# Substitutions in a nanobody directed at a TlpA family disulfide reductase

The target was a TlpA family protein disulfide reductase from Propionibacteriales: MSPVRRHAFRRRAAAAAVVAALAPTACSTSGASSTGDKGYIAGDGAVTVFAEAERDPAPMISGDAVGEGRVALADFTGQVTVLNVWGSWCAPCRAEADDLAAAAAALPDTAFVGLNTRDVESAALAFERAQQTPYRSLFDPSGESLLRFYGLVNPASLPSTVVIDSEGRVAALISGPTTKITLVELVHDIGGDDVSS

The starting binder was a nanobody (VHH) of 115 residues: QLQLVESGGGLVQAGGSMRLSCAASRNVDTYSVGWHRQAPGKQRELVAKIIRSKTYYADSVKGRFTISRDNTKNTVYLQMNSLKVEDTAVYYCAANDQSRLEAYWGQGTQVTVSS

The two are predicted to dock like this:
């Protein structure tokens, strides 16, 4: 039995099948509107909303906060949670900071949690002070916690905002900077669905 | 440092009622306060949560359990009606200060529902 025959046959077939299956599935999921949510902003590319039946569980990340204390995402089950992925080195993250703070003030029943990724803690603290961030962030200097969102959040495209429903499922993704109005409306829509069920 | 003390657990027959109390060592008006339970061999699950006046209930208890708070006594209650054997668990009170992301847990109280 020659290793050459096994390599040529299995590697070609397996590689082609796996690559093709992954590519169409990924494009299908992200490019197509959810069948449960008519009128999604598919052309914007900034906001993706998942129908309740299509929501996946959010990774329940936990660890040290930027500064003192700890953050556990599972502690916020039972309420809508806004998870904002950011870094002090990210200029668009700085540009949205006032809108995030205003959204947090307008949504007192919503948990706001940051995910500070690939950052130095002293720089993250300086950012929080300068922006007067009204919520705490999980400290993720290695990017390991962000990696738990593989396939949803693109780590090269910050900021990203993940909206998690009261059941702990990913209900929406905002890719790039957001506004107070967009975030408040999105959270109300998701929270209304959770209350009714 | 916030301290939470649960009370009111014990033995009850199926179909019965029981009220749990979570006494906080200080004011928790701005906290989210929740009841969790852990049955033997199972993971801890959220049962009910109250944030100001807004409430949440797990599907398994909706319509049977009611969470409420008395801010004058720094106490959160879980009224449990139409109890089932499946409600048997250790019940924990948890409070989270959303502005500071601090989670505080009580020591738990046993609820046993006999058939």
């Amino acid at each position: 039995m020659s290793p050459v025959r096994r390599h040529a046959f299995r590697r070609r077939a397996a590689a082609a099948a796996v690559v093709a299956a992954l590519a169409p599935t990924a494009c299908s999921t992200s490019g197509a509107s959810s069948t449960g949510d008519k009128g999604y902003i598919a052309g914007d590319g900034a906001v993706t909303v998942f129908a309740e039946a299509e929501r996946d569980p959010a990774p329940m990340i936990s660890g040290d906060a930027v500064g003192e204390g700890r953050v556990a995402l599972a502690d916020f089950t039972g309420q809508v949670t806004v998870l904002n992925v950011w870094g002090s080195w990210c200029a668009p993250c700085r540009a949205e900071a006032d809108d995030l703070a205003a959204a947090a003030a307008a949504l007192p029943d919503t948990a706001f949690v940051g995910l500070n990724t690939r950052d130095v803690e002293s720089a993250a603290l300086a950012f929080e002070r300068a922006q007067q961030t009204p919520y705490r962030s999980l400290f993720d200097p290695s990017g390991e916690s962000l990696l738990r969102f593989y396939g949803l959040v693109n780590p090269a495209s910050l900021p990203s905002t993940v909206v998690i429903d009261s059941e702990g499922r990913v209900a929406a993704l905002i890719s790039g900077p957001t506004t107070k109005i967009t975030l408040v409306e999105l959270v109300h829509d998701i929270g209304g669905d959770d209350v009714s069920s | 440092q916030l301290q939470l003390v649960e009370s009111g657990g014990g033995l009850v027959q199926a179909g019965g009622s029981m009220r749990l109390s979570c006494a906080a060592s200080r004011n928790v008006d701005t906290y989210s306060v929740g009841w969790h339970r852990q049955a033997p061999g199972k993971q801890r699950e959220l049962v009910a949560k109250i944030i100001r006046s807004k409430t949440y209930y797990a599907d398994s208890v909706k319509g049977r359990f009611t969470i409420s708070r008395d801010n004058t006594k720094n106490t959160v209650y879980l009224q449990m009606n139409s109890l089932k054997v499946e409600d048997t668990a250790v019940y924990y009170c948890a409070a989270n200060d959303q502005s500071r992301l601090e989670a505080y847990w009580g020591q738990g109280t046993q609820v046993t529902v006999s058939s």

Residues are numbered sequentially along each chain, not by an antibody convention. All structures and effects on binding came from computed models of the complex, and none was measured.

The site centered on target residues D75 to Q79, where a short helix ran into a loop, and on P108 to F112. Around them lay target V71, P134 to R136, S166 and E167. This surface mixed exposed backbone and nonpolar patches with the acidic side chains of D75, D109 and E167.

In the starting model, the binder's second complementarity-determining region (CDR2) supplied K49, I51, R52 and Y56 to the interface, with R52 forming a salt bridge to target D109. In CDR3, Q98 hydrogen-bonded to target Q79, and L101 lay against target V71 and R136. Framework residue L46 rested on target T77. Each step below made one substitution in the parent sequence, meaning the best design up to that point.

## Step 1: N96L

The substitution N96L, in CDR3, was predicted to be beneficial. Asparagine had only grazed target F76, whereas leucine packed against both D75 and F76. A nonpolar side chain probably suited the aromatic ring better than an amide, which is costly to remove from water. L96 entered the parent sequence.

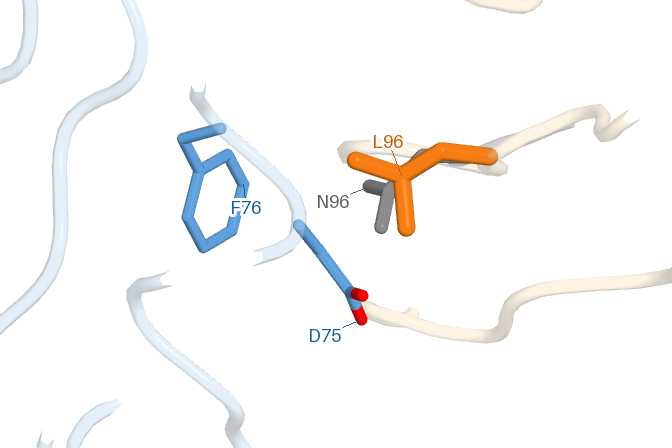
N96L beside target D75 and F76, with the old side chain in gray, the new one in orange and target residues in blue. The close-ups each come from a single predicted structure, whose polar contacts are dashed; the text counts only contacts that most of the models share.

## Step 2: Y56R

With Y56R, in CDR2, predicted affinity fell sharply. Tyrosine had lain against target G78 and S166, but the arginine variant could not be placed reliably on the target. Although a positive charge might seem suited to nearby target E167, a flexible chain apparently could not replace the flat ring. Y56 was retained.

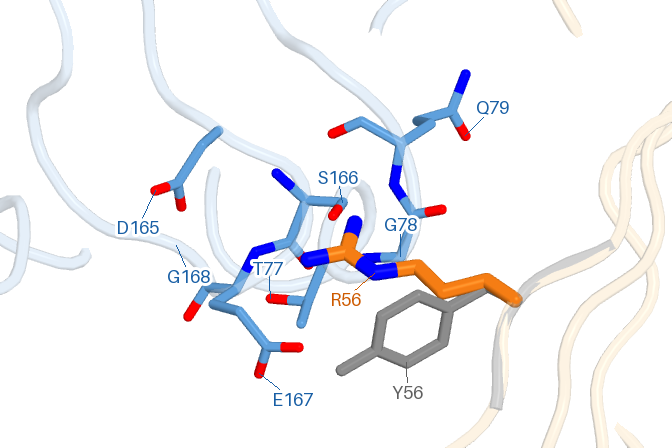
Y56R laid onto the parent's pose, near target T77 to Q79 and D165 to G168.

## Step 3: L96I

Exchanging leucine for its isomer, L96I, was predicted to be neutral. Isoleucine kept the contact with target D75 but lost that with F76, so touching the ring was probably not the whole reason for the gain in step 1. With no advantage from the exchange, the parent sequence kept leucine.

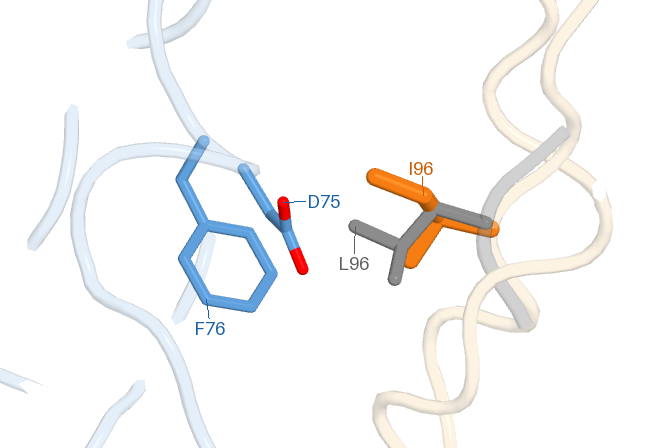
L96I with target D75 and F76.

## Step 4: S99W

The CDR3 substitution S99W was expected to enhance affinity. Serine had made only marginal contact with target R136, while tryptophan reached P134 and Y135. Proline and tyrosine rings are common packing partners for the broad indole group. Elsewhere, binder Q98 gained contacts with target F76 and A111, and binder L101 lost its contact with F76, so some of the benefit may have come from adjustment of the loop. W99 was carried forward.

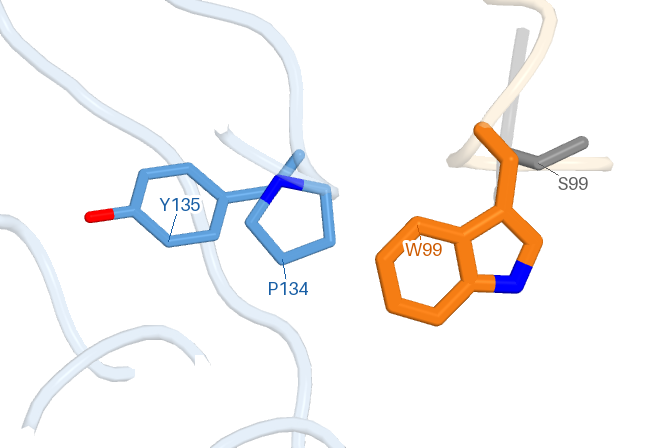
S99W with target P134 and Y135.

## Step 5: Y57R

Predicted affinity was essentially unchanged by Y57R in CDR2. Neither side chain made a consistent contact with the target, which probably explained why an exchange so costly at position 56 was tolerated one residue away. It was not adopted.

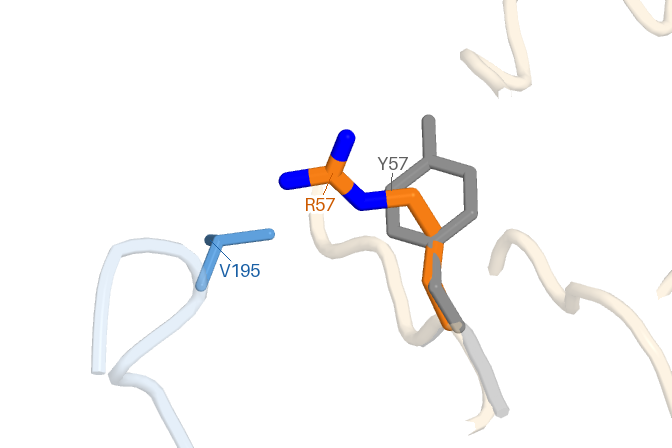
Y57R, shown with target V195.

## Step 6: Y56T

Y56T was computed to be strongly unfavorable. In the parent sequence, tyrosine covered target G78 and S166 and hydrogen-bonded to E167; with threonine, no dependable binding arrangement emerged. Threonine also carries a hydroxyl group, but it presumably lacked the necessary reach and packing surface. Tyrosine stayed.

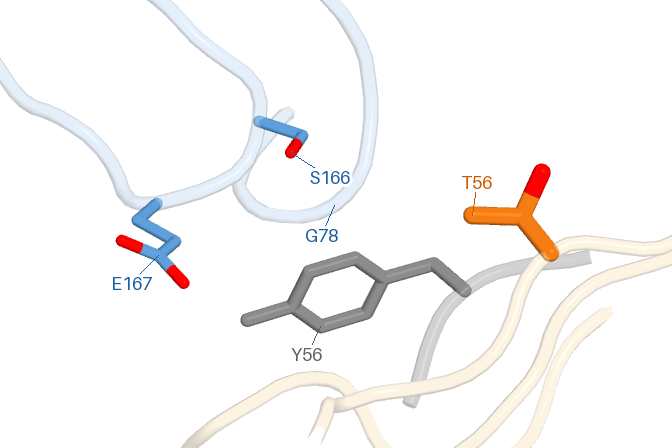
Y56T with target G78, S166 and E167.

## Step 7: K49M

The CDR2 substitution K49M left the nanobody much less likely to bind, by the model. Lysine had donated hydrogen bonds to the backbone of target D75 and T77, bonded to Q79 and packed against G78. Methionine is similar in length but has no side-chain donor, a likely reason that the variant's position on the target became uncertain. It was discarded.

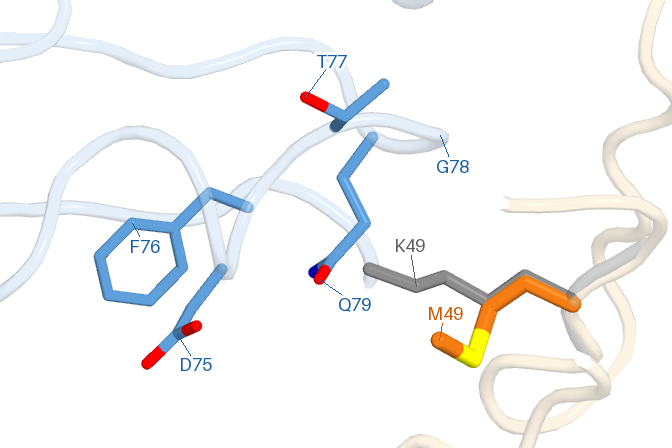
K49M laid onto the parent's pose, with target D75 to Q79.

## Step 8: K49H

Histidine at the same position, K49H, was expected to reduce affinity greatly, and again the complex was poorly defined. Histidine can donate hydrogen bonds, but it is shorter than lysine and usually uncharged. Together, the two variants suggested that the target's backbone carbonyls near the helix end favored a positive donor on a long chain. K49 was kept.

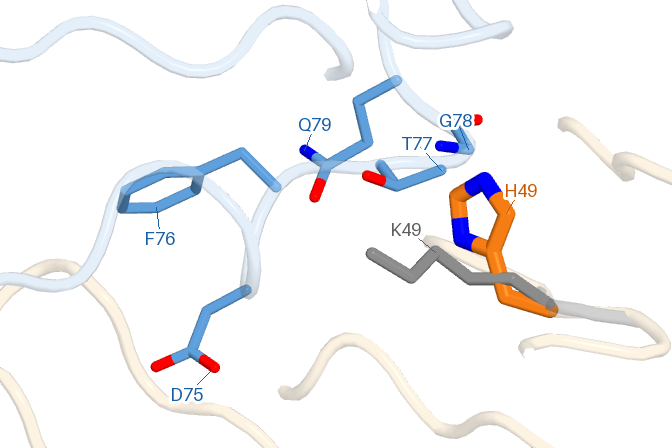
K49H superimposed on the parent's pose, with target D75 to Q79.

## Step 9: Q98E

Q98E, in CDR3, was predicted to be highly deleterious. Glutamine had nestled against target F76 and A111 and hydrogen-bonded to the backbone of F112, whereas the variant had no convincing placement. Glutamate has nearly the same shape but replaces the amide donor with a negative charge. Either the missing donor or the burial of charge in an acidic neighborhood could have been responsible. Glutamine remained.

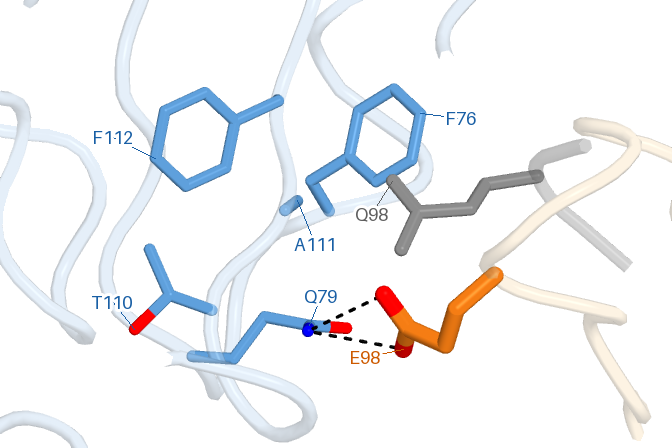
Q98E with target F76, Q79 and T110 to F112.

## Step 10: I51E

Predicted affinity fell steeply with I51E in CDR2. Isoleucine had packed against target Q79 and D109, and the model could not settle on a complex for the variant. Glutamate would have brought a carboxylate close to that of D109, making repulsion a plausible cause. The substitution was dropped.

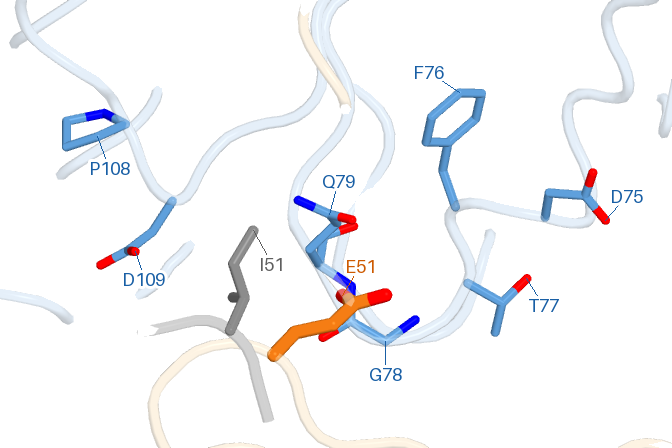
I51E with target D75 to Q79, P108 and D109.

## Step 11: I51Y

I51Y was computed to be unfavorable, though less so than I51E. Tyrosine still touched target Q79 and D109, but other contacts shifted. Binder R52 gained packing with target D109, binder Y56 met target T77, and binder K62 formed a salt bridge with target E167, while binder K49 lost its contact with target G78. The larger ring may have disturbed the fit around K49, although the contacts alone did not clearly explain the decline. Isoleucine was retained.

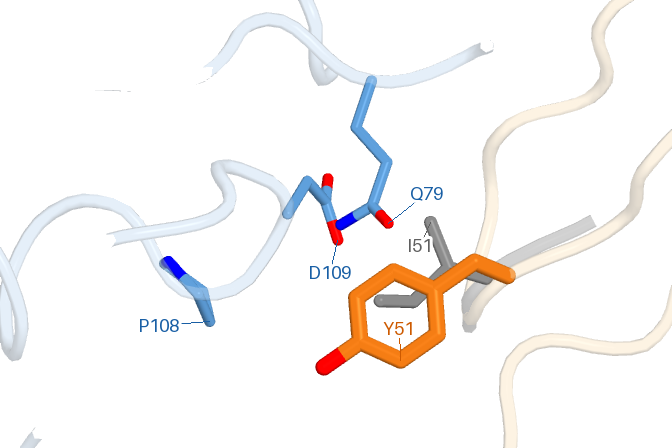
I51Y with target Q79, P108 and D109.

## Step 12: R100K

The CDR3 substitution R100K was predicted to be neutral. Both residues only brushed target R136, and both were positively charged, so the interface probably changed little. The parent sequence kept arginine.

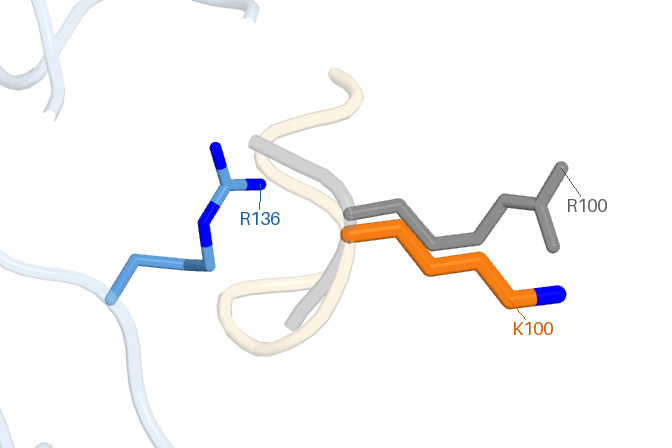
R100K with target R136.

## Step 13: Y56S

By the model, Y56S made binding far less likely. Serine removed the ring that had covered target G78 and S166 and held a hydroxyl within reach of E167, and no reliable complex was found. Because serine is unbranched, the result suggested that loss of tyrosine, more than the branching of threonine, had been the problem in step 6. Y56 again stayed.

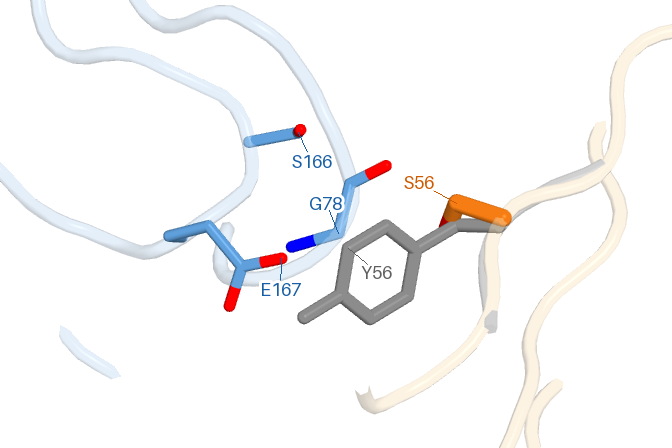
Y56S laid onto the parent's pose, with target G78, S166 and E167.

## Step 14: W99T

W99T was expected to reduce affinity. Where tryptophan had packed against target P134 and Y135, threonine merely skimmed these residues and R136. Binder Q98 lost its packing with target F76 and A111, and binder L101 returned to F76, reversing the shifts of step 4. Binder S32 gained a hydrogen bond to target Q79, and binder R52 replaced K54 against target D109. Serine and threonine had thus both fared worse than tryptophan, suggesting that position 99 benefited from a large packing surface. W99 was kept.

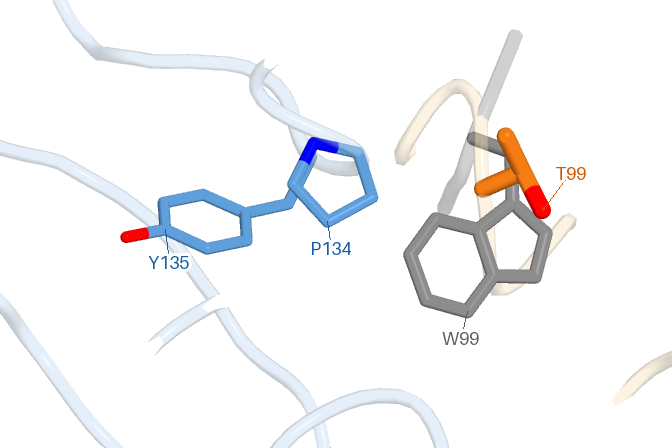
W99T with target P134 and Y135.

## Step 15: S32V

In CDR1, S32V was predicted to be strongly deleterious. Serine had made only a glancing contact with target Q79, yet the valine variant could not be positioned with confidence. So slight a contact did not explain so large an effect, although a branched, nonpolar side chain might have crowded its neighbors. Serine remained.

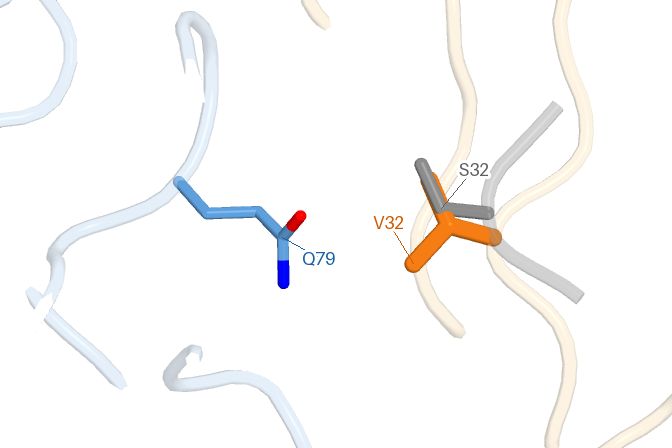
S32V with target Q79.

## Step 16: K54R

K54R, in CDR2, left predicted affinity about the same. Arginine preserved the packing against target D109 and added a hydrogen bond to the backbone of G191. That bond may have offered little over hydrogen bonding to water. The substitution was not carried forward.

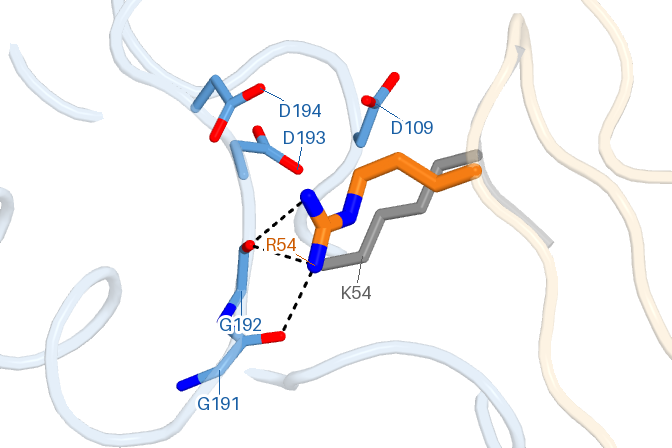
K54R with target D109 and G191 to D194.

## Step 17: A103K

With A103K, in CDR3, predicted affinity rose. Alanine had made no consistent contact, whereas lysine lay against target D75 and formed a salt bridge with it. Binder R52 also gained packing with target D109. The benefit probably came from reaching a complementary charge without giving up an existing interaction. K103 was adopted.

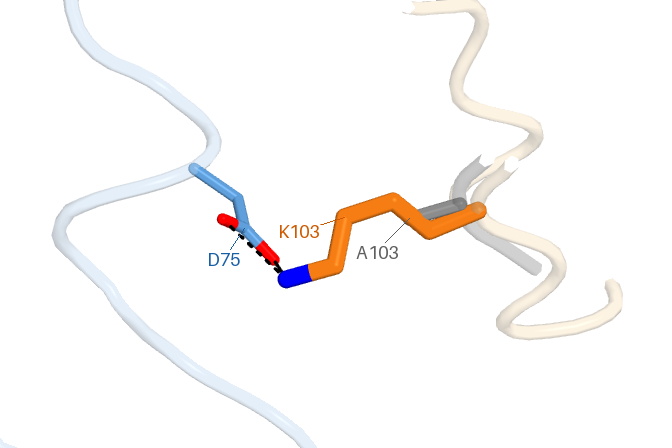
A103K with target D75.

## The resulting design

The best design combined N96L, S99W and A103K: QLQLVESGGGLVQAGGSMRLSCAASRNVDTYSVGWHRQAPGKQRELVAKIIRSKTYYADSVKGRFTISRDNTKNTVYLQMNSLKVEDTAVYYCAALDQWRLEKYWGQGTQVTVSS

It was much more likely to bind, by the model, than the starting nanobody, and its interface was predicted with confidence. All three substitutions lay in CDR3, at positions that had originally made little or no contact.

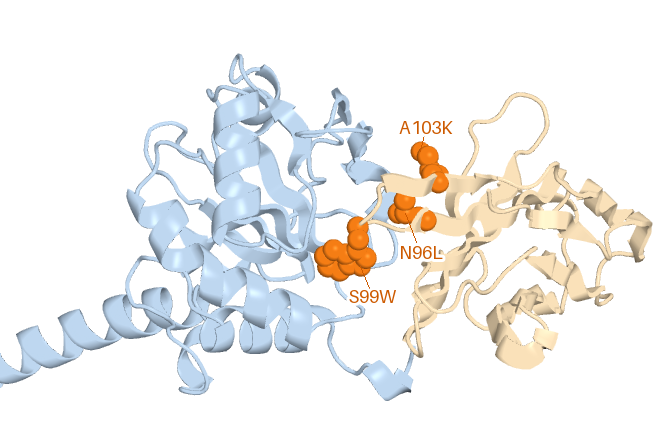
The whole final complex, with the target in pale blue, the binder in pale orange and the side chains from N96L, S99W and A103K as orange spheres.

## What this target favored in a binder

The predictions favored a core of four binder residues. Position 49 called for lysine to bond with the target backbone at D75 and T77, and position 56 for tyrosine to cover target G78 and S166 and reach E167. Position 98 suited a neutral amide beside target F76, A111 and F112, and position 51 a compact nonpolar side chain against target Q79 and D109.

Around this core, the models rewarded CDR3 side chains that extended the interface: leucine or isoleucine at 96 beside target D75, tryptophan at 99 against target P134 and Y135, and lysine at 103 paired with target D75. Binder positions 54, 57 and 100 each tolerated the one alternative tried.

The predictions disfavored replacing binder K49 or Y56, placing glutamate at 51 or 98, enlarging 51 to tyrosine, shrinking 99, or putting valine at 32. Added contacts did not by themselves ensure higher predicted affinity; the gains came where a poorly engaged position acquired a complementary side chain and the core residues were preserved.